Design review of an antibody Fv against a Haladaptatus DUF7344 protein

The binder covered a patch of helices and loops on a DUF7344 domain-containing protein from Haladaptatus. A helix near the end of the target sequence offered hydrophobic and acidic side chains, flanked by an acidic loop and a stretch near the N-terminus. The structures and outcomes were all computed rather than measured, so every effect on binding should be read as a prediction.

Target sequence, possibly one domain of the protein: MNHPPQTGHPSTRDLTPSIASNVLANATCRTAIQYFSATETDVTDLDELVDYVHEEVATITAPEQARIELVHIHLPKLADYDVIEYDERSEVIRYRSYPQLEAILDLTTQSEGGDEDDG

Starting Fv: VH: QVHLVQSGAEVKEPGSSVTVSCKASGGTFSSDVYSWVRQAPGQGLEWMGGILPGFRAATSAQRFQGRVTFTADESTTTVYMDLSSLRSDDTAVYYCARRGEYYDEETGQIKVAGFDSWGQGTLVTVSS VL: EIVMTQSPATLSLSSGERATLSCRASRSVKRRVAWYQQKPGQAPRLLIYDASRRATGFSARFAGSGSGTEFTLTISSLQSEDSAIYYCQQVGRGARTTFGQGTKVEIK

Predicted starting complex, target first:
Amino acid sequence: MNHPPQTGHPSTRDLTPSIASNVLANATCRTAIQYFSATETDVTDLDELVDYVHEEVATITAPEQARIELVHIHLPKLADYDVIEYDERSEVIRYRSYPQLEAILDLTTQSEGGDEDDG
Amino acid sequence: QVHLVQSGAEVKEPGSSVTVSCKASGGTFSSDVYSWVRQAPGQGLEWMGGILPGFRAATSAQRFQGRVTFTADESTTTVYMDLSSLRSDDTAVYYCARRGEYYDEETGQIKVAGFDSWGQGTLVTVSS
Amino acid sequence: EIVMTQSPATLSLSSGERATLSCRASRSVKRRVAWYQQKPGQAPRLLIYDASRRATGFSARFAGSGSGTEFTLTISSLQSEDSAIYYCQQVGRGARTTFGQGTKVEIK
């Protein structure tokens, strides 16, 4: 019962060094995945994700920059890793739940976004 | 299935430190999330933090910040909790637990189940 | 931070009665709730996950329900071996999690 059932793609359940390196190395890519955890959603549109990334990534100064990076770099990369499904025509992104990736992001990023000086 | 065996009970002086070990057998150790949960006498369950051993990624609950460290040894499939500056109110049973996963055929997604494997618990008593 | 609040604190019932335990999340957790049974001197056992899926080894007398912020564990036809403390837990997508404070179920 608590075992993951076998699928035609069991390796997508195991976090590989390649996936972790690519997601963790880039703030925009990390933030795009964190969107789904922060909003507790599995489906969004590109405009929503662009706005979130623009708000959360300090080095992105305009929504157009976020859109370019997402569309040409990060969404294709995440789709190749089978982390998301991206429909370019409708601009809908479906997150293919990846609990190990969400766990490592949660475990490694907590001081960037939330800690206050407790004096 | 995953089995978790913890180190034995400890009696400690205030101000000292304790290390509790939790050896995992079965499963895929490096890619599993392990948590530590403590329970003071007559009290509820308190999540202390967790670790993903293969990435050496760990965090603690805010109330334990600065006092607790989680580590893992992949060669022995063992996770460790180190709690320092012990106080009498740290007297508790300390559990390790593994977070389960399941495949949801309706959505095609791997989802988190609760903690499906628990160690037997380690009583740490801090002298008052 | 998500707070899980359980009620009642103690539930004293006769054998054969129906027990209803409540768990409330401080904000929506969708269906990401687990329930545990803990008997004296033992580690907790996973009982329910994803709000309503029963773990292996538990009778169909145990049923979980709810979504969003309100969750319920029901034990139909209470047996003496069901005397225990029951905890709910929000199981986030990341590693962080919180437990409710527990409901003790006693058989009169």
């Amino acid at each position: 019962m608590n075992h993951p059932p076998q699928t035609g793609h069991p390796s997508t359940r195991d976090l590989t060094p390649s996936i972790a390196s690519n997601v963790l190395a880039n703030a925009t890519c990390r933030t795009a995945i964190q969107y789904f955890s922060a909003t507790e959603t599995d489906v969004t549109d590109l405009d929503e994700l662009v706005d979130y990334v623009h708000e959360e990534v300090a080095t992105i100064t305009a929504p157009e920059q976020a859109r370019i990076e997402l569309v040409h770099i990060h969404l294709p990369k995440l789709a190749d890793y089978d982390v998301i499904e991206y429909d370019e025509r409708s601009e809908v992104i479906r997150y293919r739940s990846y609990p190990q990736l969400e766990a490592i992001l949660d475990l490694t990023t907590q001081s960037e976004g939330g800690d206050e000086d407790d004096g | 299935q995953v089995h978790l065996v913890q180190s034995g009970a400890e009696v400690k002086e205030p101000g000292s430190s304790v290390t509790v070990s939790c050896k995992a057998s079965g499963g895929t150790f490096s890619s599993d999330v392990y948590s530590w949960v403590r329970q003071a006498p007559g009290q509820g369950l308190e999540w202390m933090g967790g670790i993903l051993p293969g990435f050496r990624a760990a965090t603690s609950a805010q109330r334990f910040q600065g006092r607790v460290t989680f580590t893992a040894d992949e060669s022995t499939t063992t996770v460790y909790m180190d709690l320092s500056s012990l106080r009498s109110d740290d007297t508790a049973v300390y559990y390790c637990a593994r977070r389960g996963e399941y495949y949801d055929e309706e959505t095609g997604q791997i989802k988190v189940a609760g903690f499906d494997s628990w160690g037997q618990g380690t009583l740490v008593t801090v002298s008052s | 931070e998500i707070v899980m609040t359980q009620s009642p604190a103690t539930l004293s019932l006769s054998s054969g009665e129906r027990a209803t335990l409540s768990c409330r999340a401080s904000r929506s957790v969708k269906r990401r709730v687990a329930w545990y049974q803990q008997k004296p001197g033992q580690a907790p056992r996973l009982l329910i996950y994803d709000a309503s899926r029963r773990a292996t080894g538990f009778s169909a007398r145990f049923a979980g329900s709810g979504s969003g912020t309100e969750f319920t564990l029901t034990i139909s036809s209470l047996q003496s071996e069901d005397s225990a403390i029951y905890y709910c837990q929000q199981v986030g997508r990341g590693a962080r999690t919180t437990f409710g404070q527990g409901t003790k179920v006693e058989i009169k």

Binder residues are marked HC for the heavy chain or LC for the light chain, and unmarked residues belong to the target. Numbering is sequential along each chain. At each step, a script made replacements in the reference, meaning the best design so far.

Step 1 combined HC R99E, HC Q109Y and LC R93G. HC R99 had hydrogen-bonded to the backbone of target P99, and HC Q109 to that of Y95 while resting on S97. LC R93 had bonded to the F36 backbone, packed against S37 and E102, and formed a salt bridge with D42. With these replacements, affinity was predicted to fall sharply, and the starting design remained the reference. The variant could not be placed reliably on the target. Losing two bonded arginines and adding negative charge against an acidic surface was a plausible cause, though no single replacement could be blamed.

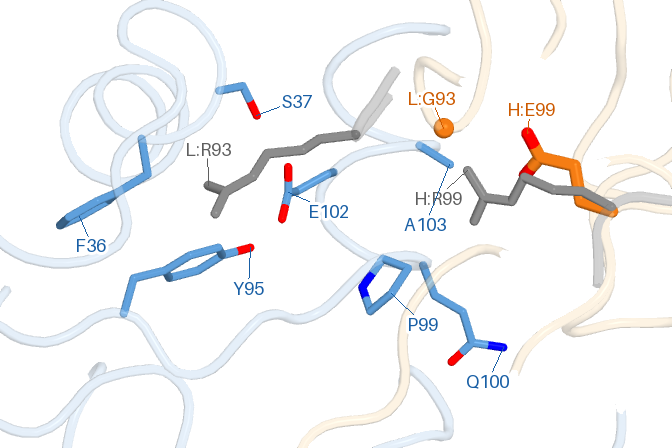
LC R93G and HC R99E are laid onto the earlier pose near target F36, S37, P99 and E102, with old side chains gray, new ones orange and target residues blue. Only one of the repeated predictions is pictured each time, with dashes for its possible hydrogen bonds; the text counts only contacts that most of the models share.

Step 2 tried HC R99I, HC V112R and LC A95S. Both HC residues had contacted target P99, while LC A95 had touched L107 and bonded through its backbone to D106. Predicted affinity worsened greatly, and the set was dropped. No dependable pose emerged, but isoleucine cannot make a side-chain hydrogen bond, and a long, charged arginine probably suited the proline ring less well than valine.

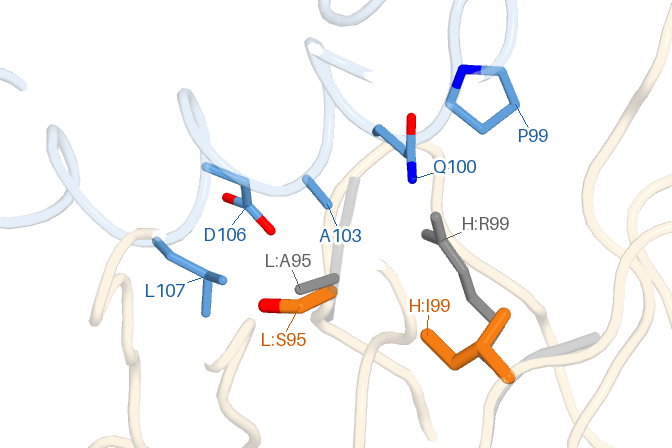
LC A95S and HC R99I are laid onto the earlier pose near target P99, D106 and L107.

Step 3 made HC Y103K, LC G94D and LC R96Y. HC Y103 had grazed target T7, LC G94 had lightly touched E102, A103 and D106, and the LC R96 backbone had bonded to D106. The modelled interface was far worse than that of the reference, which was kept. The new contacts were uncertain, but an aspartate so close to E102 and D106 may have been repelled.

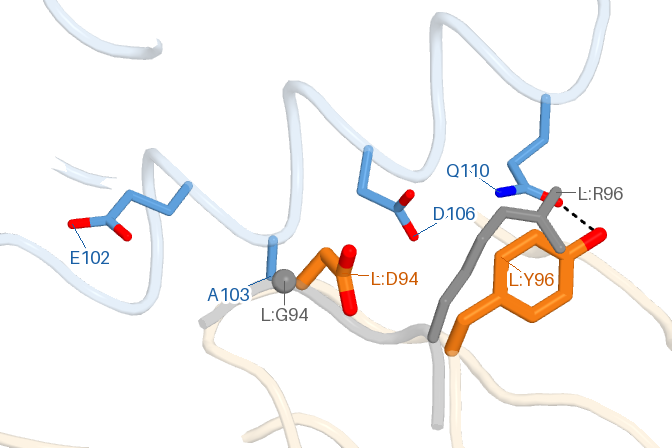
LC G94D and LC R96Y are shown with target E102, A103, D106 and Q110.

Step 4 brought in HC I110W, LC Y49W and LC A95N. HC I110 had packed against target R13 and P99 and made a backbone bond to S97. LC Y49 had no consistent contact, and LC A95 had met D106 and L107. Predicted affinity stayed about the same, so the reference stood. In a shifted pose, HC W110 lay against T7 and P99, LC W49 reached H3, and HC Y103 met H9. LC N95 kept the D106 bond and touched A103. These gains may have offset the contacts lost with R13, S97 and L107.

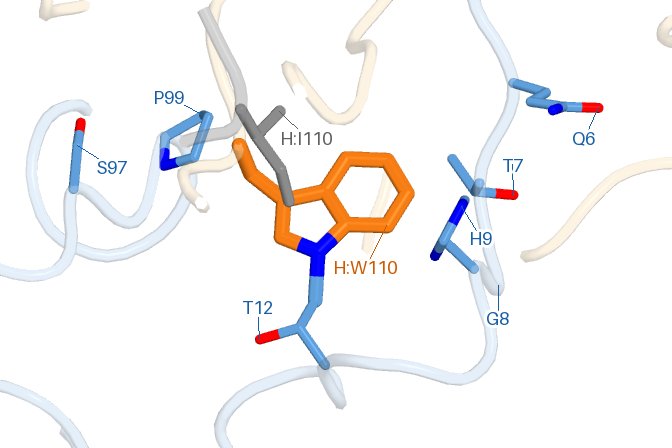
HC I110W is shown with target T7, H9, T12, S97 and P99.

Step 5 applied HC Y102W, HC Y103Q and LC R96P. Of the two tyrosines, only HC Y103 had brushed the target, at T7, while LC R96 had made its backbone bond to D106. Binding was expected to weaken, and none of the three was kept. The pose moved, neither new HC residue found a steady partner, and LC R93 gained packing against F36. LC P96 touched D106 without the hydrogen bond. Proline lacks a backbone amide hydrogen, which could explain the loss.

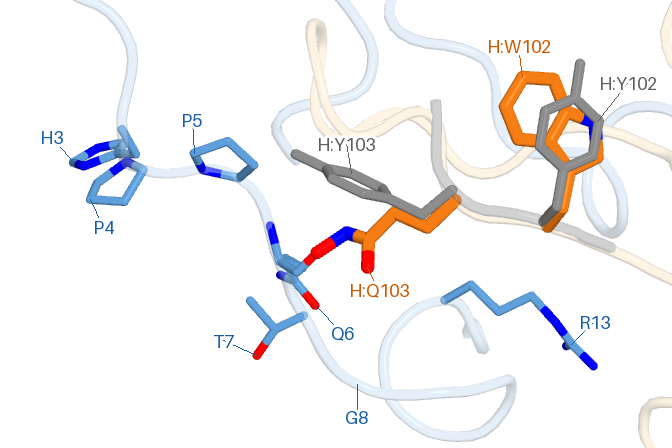
HC Y103Q and HC Y102W are shown with target H3 through G8 and R13.

Step 6 combined HC G50L, LC R54Y and LC A95R. HC G50 had only skimmed target L107, LC R54 had no regular partner, and LC A95 had sat against D106 and L107. With this set, a large drop in affinity was predicted, and the reference was unchanged. No reliable pose was found. Two large side chains in place of small ones may have crowded the helix around L107.

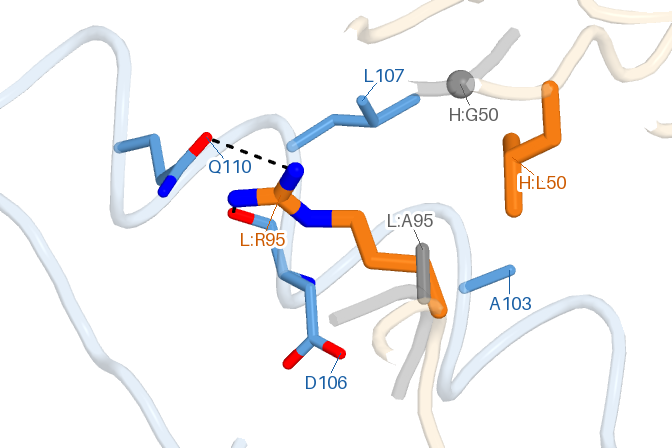
LC A95R and HC G50L are shown with target A103, D106, L107 and Q110.

Step 7 made HC I110S, LC G92Y and LC A95S. HC I110 had engaged target R13, S97 and P99, LC G92 had no lasting contact, and LC A95 had met D106 and L107. Computed affinity worsened steeply, and the set was discarded. The binding geometry was unresolved, but serine at HC 110 was probably too small to supply the packing that isoleucine or tryptophan had given.

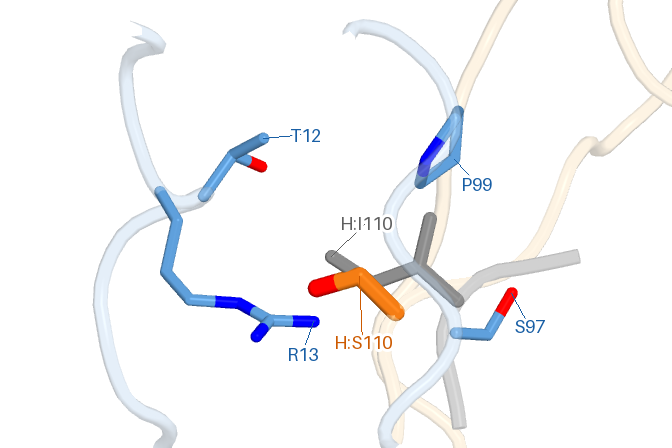
HC I110S is shown with target T12, R13, S97 and P99.

Step 8 tried HC A58E, LC R32Q and LC G94D. HC A58 had grazed target L107, LC R32 had formed a salt bridge with E40, and LC G94 had brushed E102, A103 and D106. The predicted interface fell far below that of the reference, which stayed in place. There was no trustworthy pose. All three replacements made the binder more negative, which likely suited this acidic patch poorly.

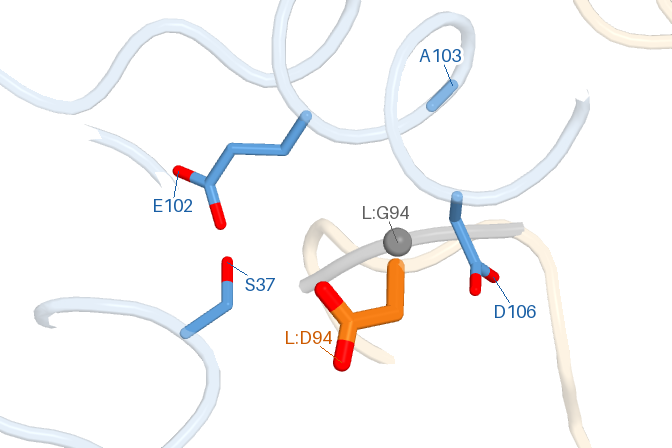
LC G94D is laid onto the earlier pose near target S37, E102, A103 and D106.

Step 9 introduced HC K111L, LC R32K and LC R54E. HC K111 had lightly touched target P99, LC R32 had paired with E40, and LC R54 had no steady contact. Predicted affinity went down, and the variant was set aside. Its placement was uncertain, so contacts could not explain the result. Lysine kept the charge at LC 32, but may have held E40 less well than arginine's broader guanidinium group.

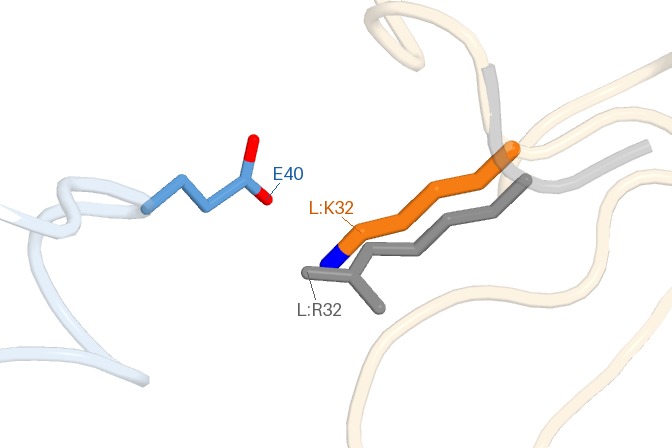
LC R32K is shown with target E40.

Step 10 applied HC I51W, LC Y49H and LC T56K. HC I51 had just reached target L107, and neither LC residue had a consistent partner. Binding was expected to weaken greatly, so the reference was retained. The model settled on no pose, and the old contacts explained little. The bulky tryptophan might have distorted CDR-H2, the binder loop covering target I104 and L107.

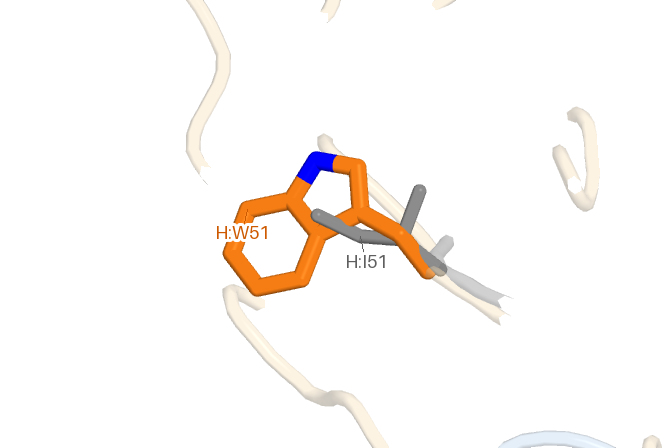
HC I51W is shown with no target residue close enough to be drawn.

Step 11 combined HC T59K, HC G108K and LC Y49L. HC T59 had rested on target L107, HC G108 had grazed target R96, and LC Y49 had no steady contact. With these replacements, affinity was predicted to stay roughly level, and the reference did not change. As the pose shifted, HC K59 kept L107 and bonded to the backbones of D106 and T109, while HC Y103 met H9. The other two new residues found no regular partner. The added bonds may have been too exposed to water to bring a net gain.

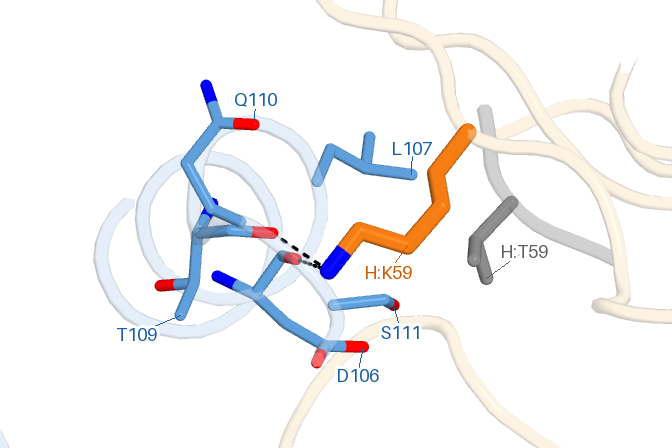
HC T59K is shown with target D106, L107 and T109.

Step 12 made HC T59S, HC I110Y and LC K30R. HC T59 had touched target L107, HC I110 had engaged R13, S97 and P99, and LC K30 had leaned on E40. Predicted affinity improved, and this variant became the reference. HC Y110 packed against S11, T12, R13 and P99 and hydrogen-bonded to the P10 backbone. LC R30 added a bond to the E40 backbone, and HC S59 kept L107. Elsewhere, HC L52 gained L15 and Q100, and HC Y103 gained H9. Tyrosine's combination of a broad ring and a hydroxyl plausibly suited the polar N-terminal loop, although its share of the gain was not isolated.

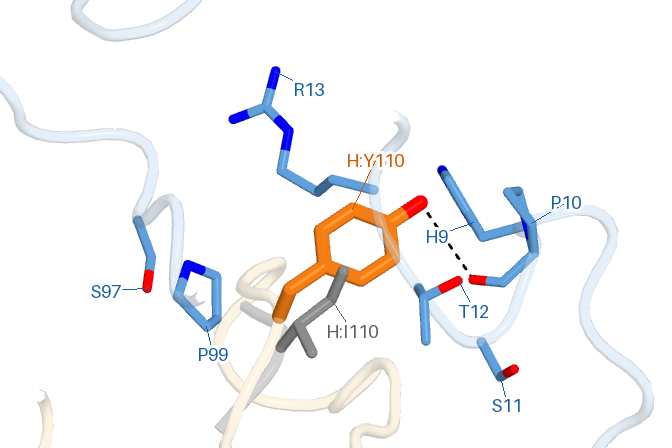
HC I110Y is shown with target P10, S11, T12, R13, S97 and P99.

Step 13 tried HC Y34F, HC K111Y and LC G92M. HC K111 had brushed target P99, and the other two had no consistent contact. The modelled interface was better than that of the reference, so all three were carried forward. In a shifted pose, HC Y111 lay against S97 and LC M92 against E40, while HC F34 had no steady partner. HC Q109 traded its bonds to D42 and the Y95 backbone for one to the S97 backbone. HC Y110 exchanged P99 for P5, and LC Y49 bonded to the N2 backbone. New packing against two target loops was a likely source of the gain.

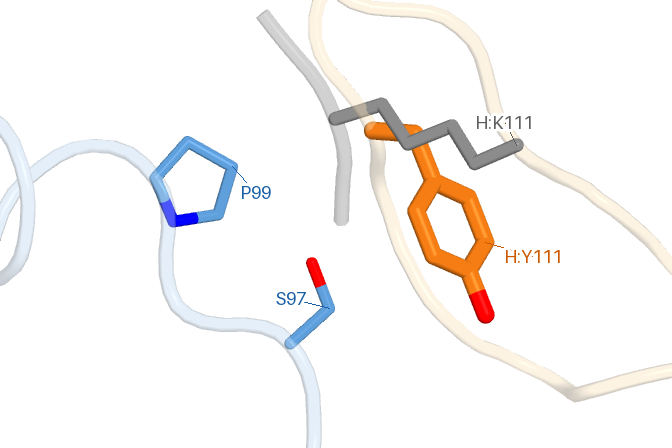
HC K111Y is shown with target S97 and P99.

Step 14 introduced HC I51F, HC E101L and LC A95R. HC I51 had skimmed target L107, and HC E101 had touched P99 and bonded to Q100. LC A95 had nestled against A103 and L107 with its backbone bonded to D106. Predicted affinity went down sharply, and the step 13 design remained the reference. HC F51 still only grazed L107, HC L101 kept P99 without the Q100 bond, and LC R95 merely brushed Q110 and S111. The pose shifted, adding packing at P17 and Q100 but breaking other contacts, including that of HC Y111 with S97. Arginine was probably too long for the place alanine had occupied on the helix.

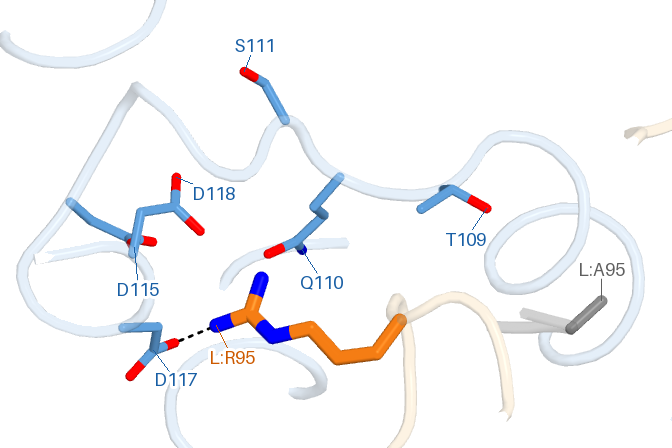
LC A95R is shown near target T109, Q110 and S111, with the old binder laid onto the new pose.

Step 15 applied HC A58V, HC S59N and HC E101P. HC A58 had grazed target L107, HC S59 had packed against it, and HC E101 had contacted P99 and Q100. Binding was expected to weaken severely, and the set was dropped. With no reliable pose the cause was unclear, although proline both removed a polar side chain and could have bent CDR-H3.

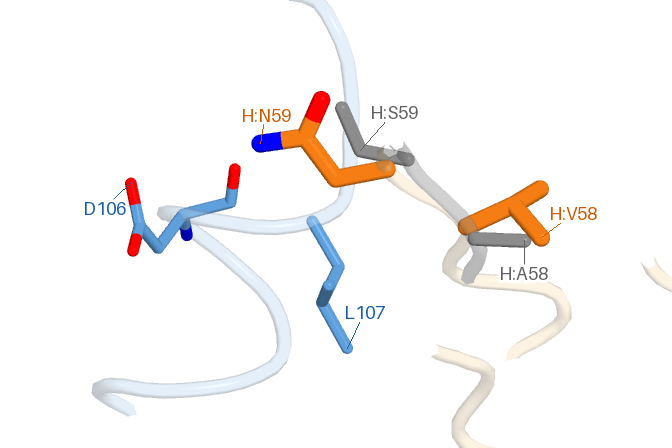
HC S59N and HC A58V are laid onto the earlier pose near target D106 and L107.

Step 16 combined HC Q109E, HC Y111F and LC R93G. HC Q109 had contacted target R96 and S97, and HC Y111 had rested on S97. LC R93 had hydrogen-bonded to F36, E40 and T41, packed against residues including S37 and Y95, and formed salt bridges with D42 and E102. With this set, affinity was predicted to decrease, and the reference held. In the shifted pose, HC E109 kept the S97 backbone bond, but HC F111 only grazed P99 and LC G93 only grazed D106. HC E101 and LC R30 also lost hydrogen bonds. Losing the arginine's network probably outweighed the contacts gained elsewhere with E40, P99 and Q100.

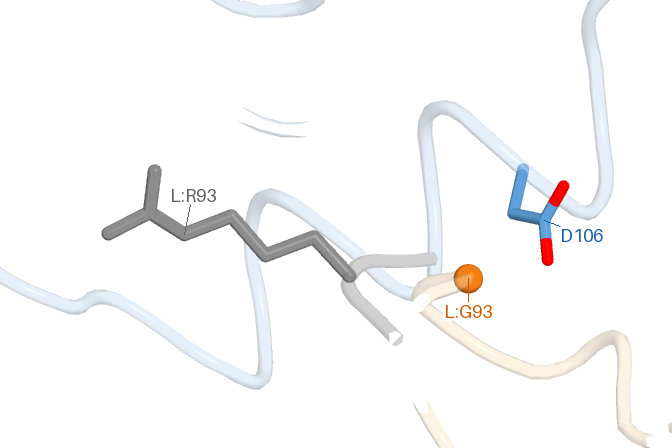
LC R93G is shown near target D106, with the old binder laid onto the new pose.

Step 17 made HC L52F, HC T107S and LC V29I. HC L52 had packed against target L15, Q100 and I104, while the other two had no regular contact. Computed affinity improved, and the variant became the reference. HC F52 kept the same partners, and HC S107 and LC I29 gained none. The pose shifted so that the HC S31 backbone bonded to Q100, HC F55 reached P17, and HC E101 moved its bond from Q100 to the R13 backbone. Contacts with N2 and P5 were lost. The larger ring may have filled the hydrophobic patch more fully, though indirect effects of the other replacements could not be excluded.

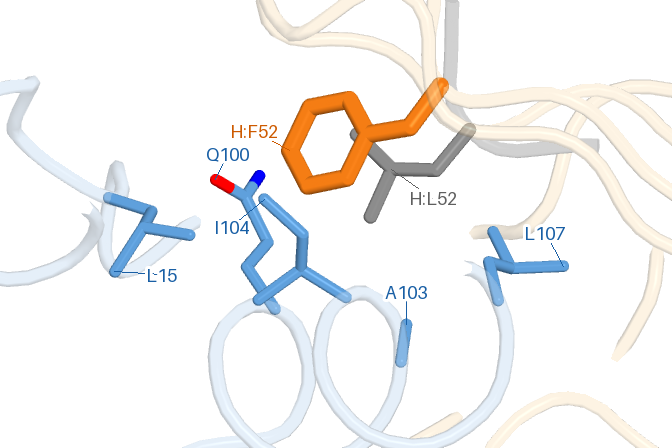
HC L52F is shown with target L15, Q100, A103, I104 and L107.

The step 17 design was the best overall, with a confidently modelled interface and far better predicted binding than the start. It carried HC Y34F, HC L52F, HC T59S, HC T107S, HC I110Y and HC K111Y, together with LC V29I, LC K30R and LC G92M.

Final Fv: VH: QVHLVQSGAEVKEPGSSVTVSCKASGGTFSSDVFSWVRQAPGQGLEWMGGIFPGFRAASSAQRFQGRVTFTADESTTTVYMDLSSLRSDDTAVYYCARRGEYYDEESGQYYVAGFDSWGQGTLVTVSS VL: EIVMTQSPATLSLSSGERATLSCRASRSIRRRVAWYQQKPGQAPRLLIYDASRRATGFSARFAGSGSGTEFTLTISSLQSEDSAIYYCQQVMRGARTTFGQGTKVEIK

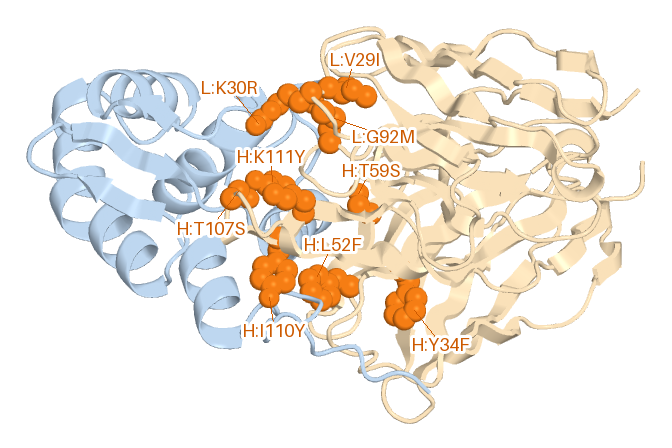
The whole final complex is shown with the target pale blue, the binder pale orange and the side chains that differ from the start as orange spheres.

Because replacements always came in groups, the preferences at single positions remained inferences. On the hydrophobic patch formed by target L15, P17, A20, I104 and L107, the predictions favored aromatic rings at HC 52 and HC 55, with small residues at HC 57 and HC 59, although lysine was tolerated at the latter. Along target S11 to R13 and R96 to P99, they favored tyrosines at HC 110 and HC 111, hydrogen-bonding side chains at HC 99, HC 101 and HC 109, and a compact hydrophobic residue at HC 112. Against acidic E40, D42, E102 and D106, they favored arginines at LC 30, LC 32, LC 93 and LC 96, with methionine at LC 92 and alanine at LC 95 for close packing.

The predictions disfavored sets that replaced the arginines at HC 99, LC 32, LC 93 or LC 96, put an acid at LC 94, removed the glutamate at HC 101, or shrank HC 110 to serine. They also went against added bulk at HC 50, HC 51 or HC 58, and against arginine or serine at LC 95, where asparagine was tolerated. Overall, they favored aromatic packing from the HC, positive charge from the LC, and little bulk around target L107.